# Side-chain substitutions in a minibinder for a plasmid stabilization protein

The target was a plasmid stabilization protein from Pseudomonadota.

Target sequence: MPRLIWSPAALTDVQKLYRFLVKKDEAAARRAIKTIRASVKILAHQPEVGRPAEDMDSVFREWLIDFGSSGYIALYRFDGETATILAVRHQKEAGY

Starting minibinder sequence: PDYVPLDMSDEAFIYLLQAIELLLEKGSLSKKDIREIRRKGLKKFPDEKKDVEEVVKFIKWKNQ

Structure prediction before any mutation:
């Protein structure tokens, strides 16, 4: 069964997203983290579901994560055995 | 470390994020800070000691 792992850079991204939200609404911040974690679990089972990342090697894909009126985007790659989350950004951010 | 397999509870994962925040806010963590992260983690997550040790392992690495 394919594995799902998080790069250190992606963990730092998620921490920054959490800090941004927790300043406004701690309950929403916790829900966002839970939503992100639940949503990316599909990548361990169906790593092809993401869209190809623009201007990157074909192994890199993006997975859209809905949350409230906006959402997040997870950049990942799949090597045939492991899906690795490389970055996470708010969908209104420019790039990684 | 290259990559971390973080199959932990949502609450332990949030604890990891809080530890990362503390490191970024302080710039570095003392040995006392790291002992405190472990101690509080083990108290809060008594049935998830492996996850707490993964938090500590990651924060030690990032603190270098």
């Amino acid at each position: 069964m394919p594995r799902l792992i998080w790069s250190p850079a992606a963990l730092t991204d998620v921490q920054k997203l959490y800090r941004f939200l927790v300043k406004k609404d701690e309950a929403a911040a916790r829900r966002a983290i839970k939503t992100i974690r639940a949503s990316v679990k599909i990548l361990a089972h169906q790593p092809e579901v993401g869209r190809p990342a623009e201007d990157m090697d074909s192994v890199f894909r993006e997975w859209l994560i809905d949350f409230g009126s906006s959402g997040y985007i997870a950049l990942y790659r799949f090597d045939g055995e492991t899906a690795t989350i490389l970055a996470v950004r708010h969908q209104k951010e420019a790039g990684y | 470390p290259d990559y971390v397999p973080l199959d932990m509870s949502d609450e332990a994962f949030i604890y990891l994020l809080q530890a990362i925040e503390l490191l970024l806010e302080k710039g570095s963590l003392s040995k006392k800070d790291i002992r405190e992260i472990r101690r509080k983690g083990l108290k809060k997550f008594p049935d998830e000691k492996k996850d707490v040790e993964e938090v500590v392992k990651f924060i030690k690495w990032k603190n270098q």

All structures and binding effects described here were computed, not measured.

## 1. Ile14 to Trp and Leu16 to Met

The starting design served as the first reference. In its first helix, Ile14 rested against target Tyr18, Arg30 and Ile33, while Leu16 grazed target Leu11. With Trp and Met in their places, the mutant was a far poorer predicted binder. Trp14 kept the same partners and Met16 settled against Leu11, but binder Glu11, Leu17 and Glu21 lost contacts. The bulky indole may have displaced its neighbors, though neither substitution was tested alone.

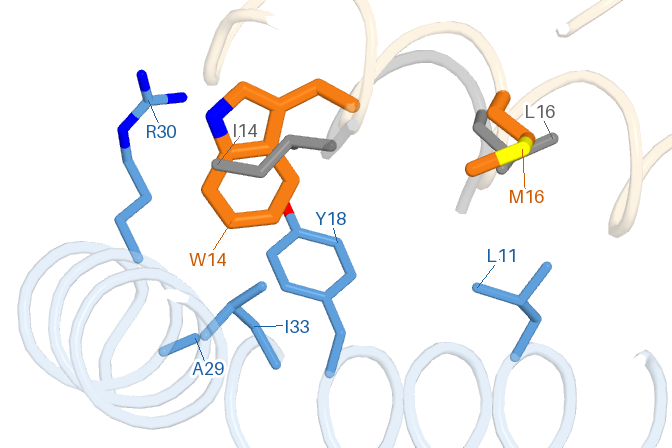
Ile14 to Trp and Leu16 to Met (old side chains gray, new orange), with target Leu11, Tyr18, Arg30 and Ile33 (blue). In every panel, a dashed line is a polar contact in that particular model; the text counts only contacts that most of the models share.

## 2. Ser9 to Lys and Leu16 to Tyr

Binder Ser9, in the opening loop, lightly touched target Arg37, as Leu16 did target Leu11. Changing both gave a much poorer predicted binder. Lys9 remained marginal, Tyr16 found no steady partner, and binder Glu21 and Phe58 lost packing against target Gln15 and Leu11, respectively. Charge repulsion near Arg37 or an oversized ring could have been responsible.

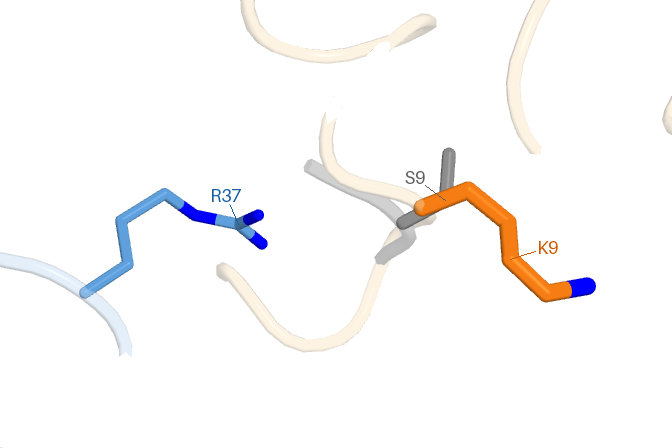
Ser9 to Lys beside target Arg37.

## 3. Leu16 to Ile

Here binder Leu16, at the edge of target Leu11, changed alone. The mutant was a poorer predicted binder. Ile16 still only brushed Leu11, and although binder Val4 and Ile20 gained packing there, Glu11 lost its salt bridge to target Lys34. Branching close to the backbone may have nudged the helix.

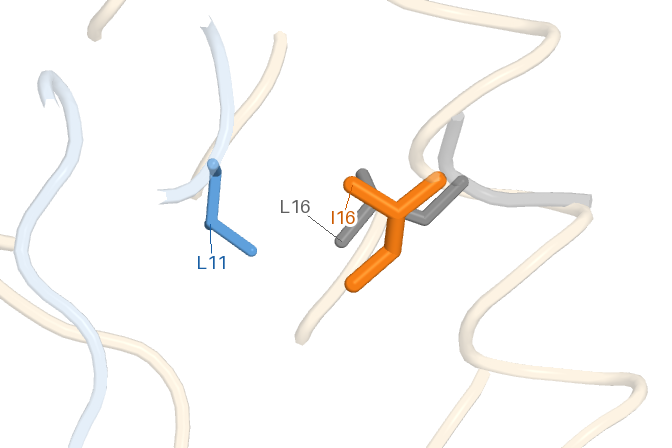
Leu16 to Ile beside target Leu11.

## 4. Tyr3 to Arg and Phe13 to Ser

Binder Tyr3, in the loop, skimmed target Ile5, Trp6 and Pro8, while helical Phe13 lay against target Leu11, Ile33 and Arg37. The double substitution produced a far poorer predicted binder, which could not be placed reliably on the target. Losing the phenyl ring's hydrophobic packing was a plausible cause, but Arg3 may also have contributed.

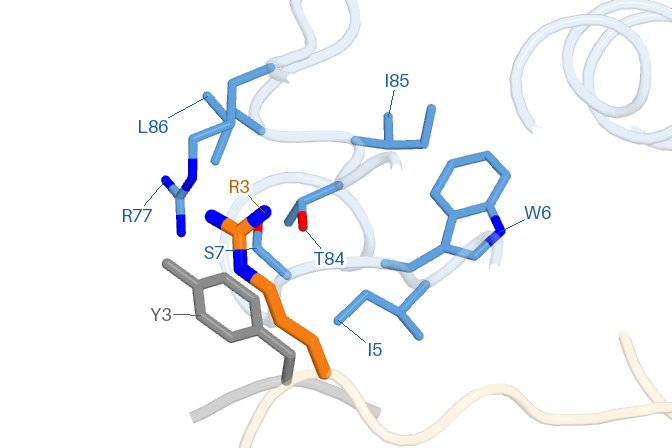
Tyr3 to Arg, overlaid on the reference pose, near target Ile5, Trp6, Ser7, Arg77 and Thr84.

## 5. Leu17 to Asn

From the binder's first helix, Leu17 nestled among target Val14, Gln15, Tyr18 and Ile33. The Asn mutant was a far poorer predicted binder, and its position on the target was uncertain. Asn is close to Leu in size, so the likely problem was putting a polar amide in a largely nonpolar pocket.

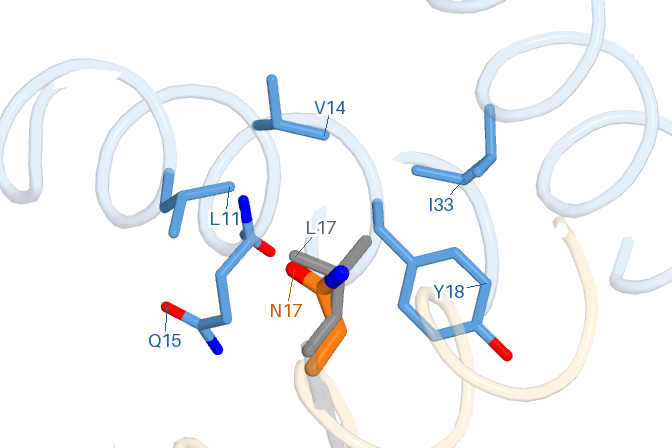
Leu17 to Asn among target Val14, Gln15, Tyr18 and Ile33.

## 6. Asp2 to Phe and Glu25 to Leu

Asp2, in the binder's loop, had no steady target contact, and Glu25, in the first helix, only grazed target Arg19. This mutant was a better predicted binder and became the reference, carrying both substitutions forward. Phe2 brushed target Trp6 and Pro8, and Leu25 stayed peripheral. Binder Val4, Leu6 and Phe13 gained packing against target Leu11, Leu4 and Trp6, respectively. The loop may have seated more closely, though neither substitution could be credited individually.

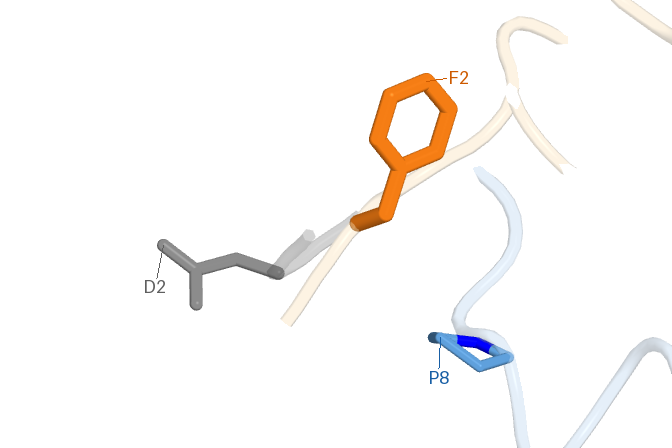
Asp2 to Phe near target Pro8.

## 7. Leu6 to Asp

Binder Leu6, in the loop, lay against target Leu4, Trp6 and Lys41, with its backbone hydrogen-bonded to target Arg37. Asp here made a far better predicted binder, which took over as the reference. Asp6 formed salt bridges with Arg37 and Lys41, a hydrogen bond to Trp6 and a backbone-to-backbone hydrogen bond with Leu4, while retaining packing against Leu4 and Trp6. A short, negative side chain probably suited this basic patch and helped anchor the loop along the target's strand.

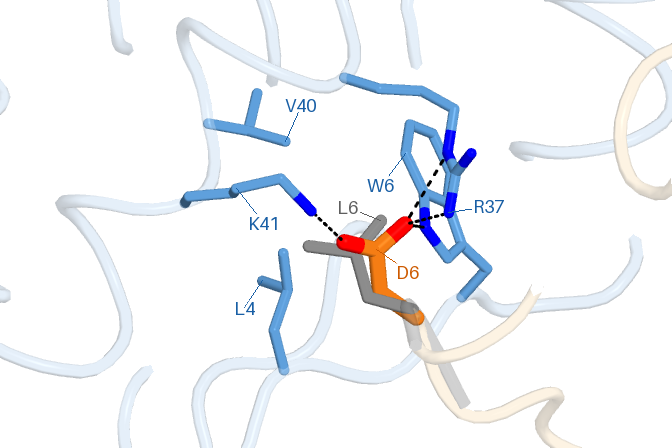
Leu6 to Asp among target Leu4, Trp6, Arg37 and Lys41.

## 8. Glu11 to Ile

Glu11, in the binder's first helix, formed salt bridges with target Arg30 and Lys34. Substituting Ile left a much poorer predicted binder. Ile11 scarcely reached Arg30, and binder Leu17 traded target Tyr18 and Ile33 for Leu11. The charge pairing may therefore have aligned the helix as well as attracting it.

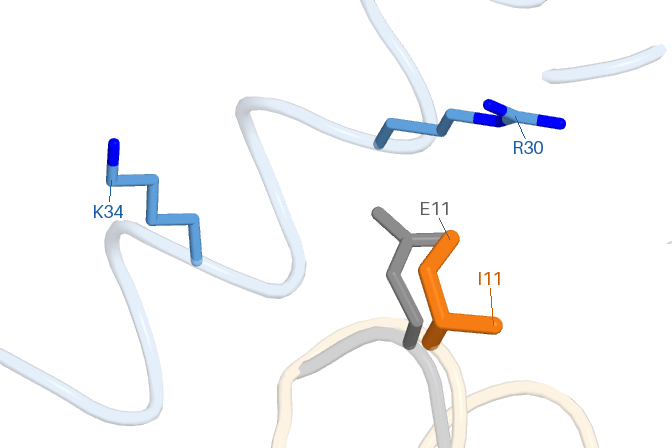
Glu11 to Ile beside target Arg30 and Lys34.

## 9. Glu21 to Gly and Gly41 to Ala

Farther along that helix, Glu21 leaned on target Gln15 and formed a salt bridge with target Arg19. Gly41, in the binder's second helix, had no steady target partner. The mutant was about as good a predicted binder as the reference and was not kept. Gly21 lost the bridge, while binder Gln18 gained a hydrogen bond to target Tyr18. Either the bridge mattered little or other changes offset its loss.

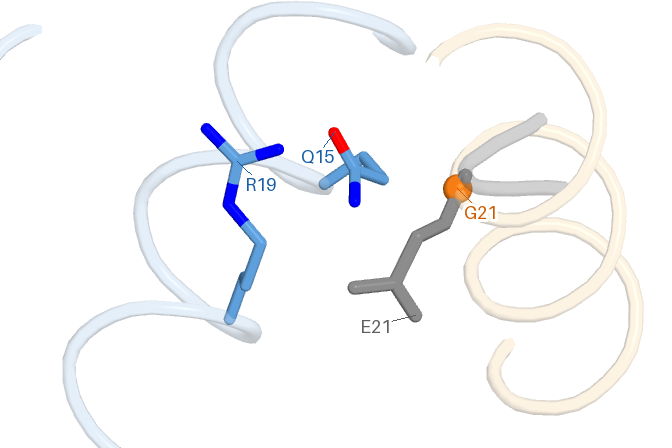
Glu21 to Gly beside target Gln15 and Arg19.

## 10. Glu21 to Thr

Binder Glu21, the partner of target Gln15 and Arg19, next changed alone. Predicted binding was essentially unchanged, and the reference stood. Thr21 hydrogen-bonded to Gln15, binder Leu25 settled against Arg19, and binder Ile20 lost its packing with target Leu11. Together with the Gly mutant, this suggested that the Arg19 salt bridge was dispensable.

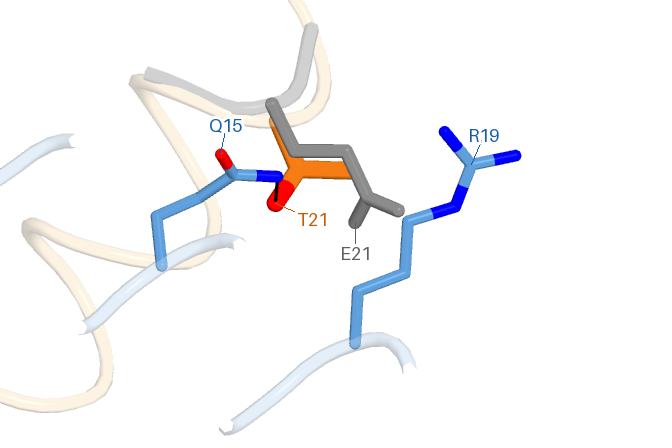
Glu21 to Thr beside target Gln15 and Arg19.

## 11. Phe58 to Ile

Phe58 reached from the binder's third helix to target Pro8 and Leu11. With Ile there, the design was a far poorer predicted binder. Ile58 lost Pro8 and hardly met Leu11, which also slipped away from binder Ile20. The shorter side chain apparently left this nonpolar surface poorly covered, and new hydrogen bonds from binder Gln18 and Lys62 did not compensate.

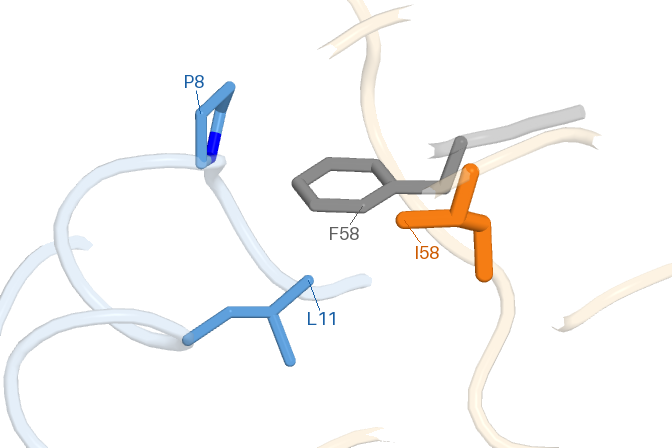
Phe58 to Ile beside target Pro8 and Leu11.

## 12. Pro5 to Ser

In the binder's loop, Pro5 made glancing contact with target Arg3, Leu4 and Ile5. The Ser mutant was a comparable predicted binder and was not carried forward. Ser5 still skimmed Leu4 and Ile5, and the backbone of binder Asp6 gained a hydrogen bond to target Arg37. The loop seemed not to need proline's rigidity.

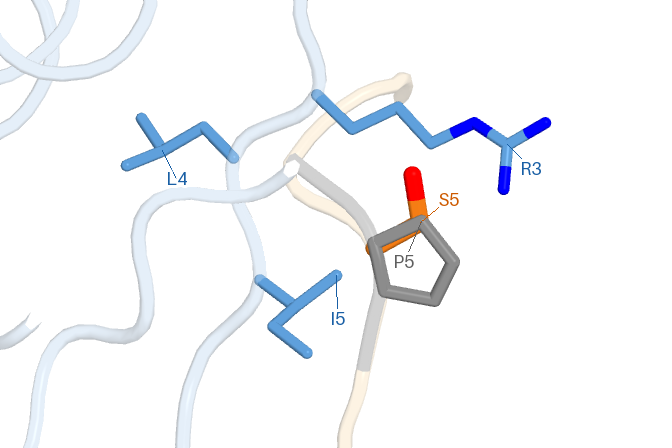
Pro5 to Ser near target Arg3, Leu4 and Ile5.

## 13. Gln18 to Gly

Binder Gln18, in the first helix, only brushed target Tyr18. Removing its side chain gave neither a better nor a poorer predicted binder, so Gln stayed. Gly18 had no steady target contact, consistent with a position that contributed little.

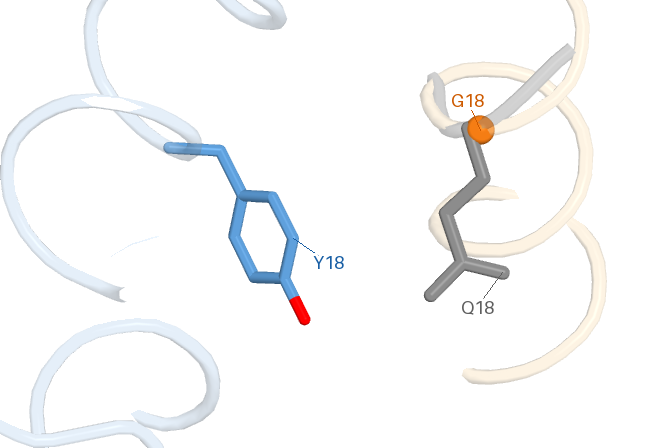
Gln18 to Gly near target Tyr18.

## 14. Val4 to Met and Phe58 to Ile

Val4, in the binder's loop, shared a backbone hydrogen bond with target Trp6 and touched target Leu11, while Phe58 covered target Pro8 and Leu11. The combination was a poorer predicted binder. Met4 kept valine's contacts and added packing against Trp6, and binder Lys62 hydrogen-bonded to target Pro8 and Thr12, but Ile58 again made little contact. The setback was smaller than with Ile58 alone, suggesting partial compensation by Met4.

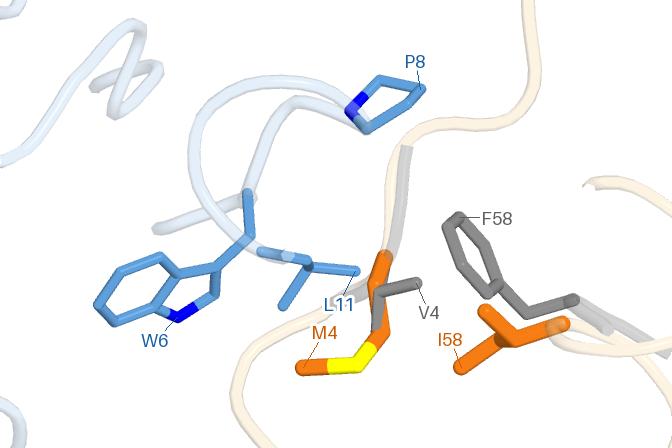
Val4 to Met and Phe58 to Ile around target Trp6, Pro8 and Leu11.

## 15. Asp10 to Gln

At the start of the binder's first helix, Asp10 lay against target Lys34 and formed a salt bridge with target Arg37. The mutant was a similar predicted binder, leaving the reference in place. Gln10 kept the Lys34 contact and hydrogen-bonded to the backbone of target Arg30, while binder Tyr3 bonded to target Arg77. These gains may have balanced the lost bridge.

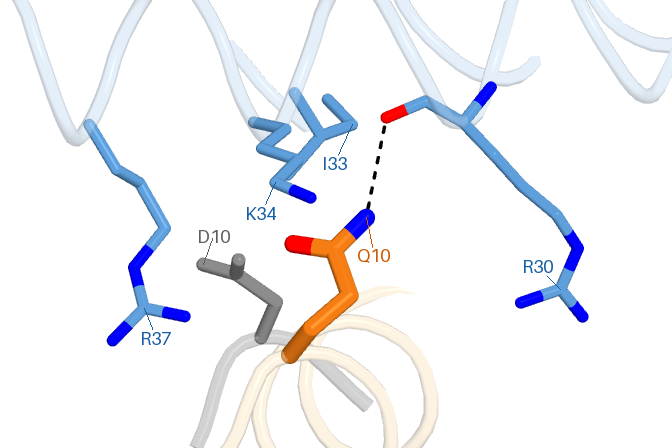
Asp10 to Gln among target Arg30, Ile33, Lys34 and Arg37.

## 16. Asp7 to Gln

Binder Asp7, in the loop, had only faint contact with target Arg37. Gln made no appreciable difference to predicted binding and was not adopted. It was just as peripheral, suggesting that a negative charge added little here without a close partner.

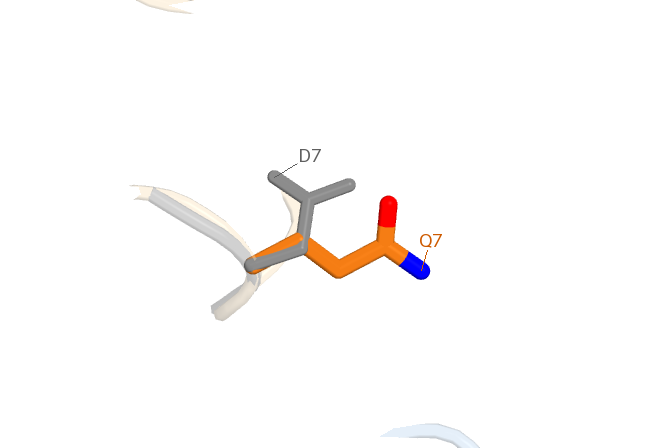
Asp7 to Gln, with no target residue near enough to show.

## 17. Phe2 to Gln and Phe13 to Tyr

Binder Phe2 grazed target Trp6 and Pro8, while Phe13 sat among target Trp6, Leu11, Ile33 and Arg37. The mutant was a roughly equivalent predicted binder, and the reference was retained. Both new residues kept their predecessors' contacts. Tyr probably preserved the ring packing at position 13, and position 2 did not appear to require an aromatic residue.

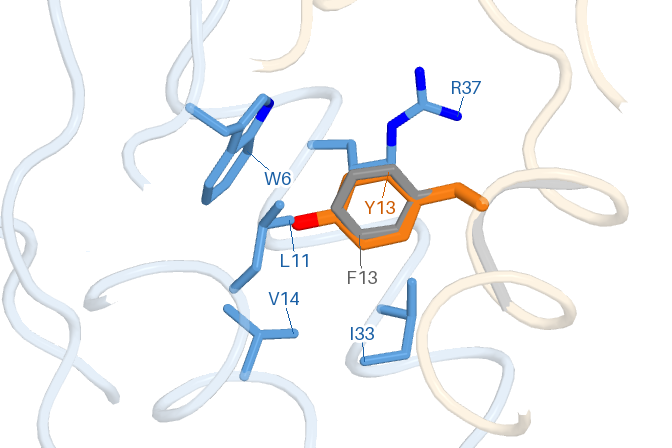
Phe13 to Tyr among target Trp6, Leu11, Ile33 and Arg37.

## What this target wants from a binder

The best design overall was mutant 7, a far better predicted binder than the start, combining Asp2 to Phe, Leu6 to Asp and Glu25 to Leu.

Final sequence: PFYVPDDMSDEAFIYLLQAIELLLLKGSLSKKDIREIRRKGLKKFPDEKKDVEEVVKFIKWKNQ

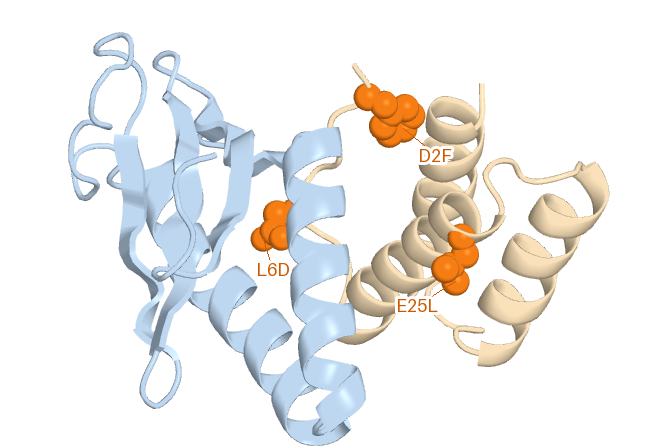
The final complex, with the target pale blue, the binder pale orange and side chains that differ from the start as orange spheres.

The predictions favored well-placed acidic side chains: binder Asp6 facing target Arg37 and Lys41, and binder Glu11 facing target Arg30 and Lys34. Charge seemed less important at binder positions 7, 10 and 21. In the favored pose, Val4 and Asp6 also tied the binder's loop to the target's strand through backbone hydrogen bonds.

Alongside these polar anchors, the predictions favored hydrophobic coverage, with binder Leu17 against target Val14, Tyr18 and Ile33, and binder Phe58 over target Pro8 and Leu11. An aromatic ring at binder position 13 and Ile at 14 also looked worth keeping, although both were changed only in double mutants.

For predicted binding, the changes to avoid were a polar amide at binder position 17, a smaller side chain at 58, loss of the acid at 11 and replacement of Leu16, which mattered despite its light contact at the start.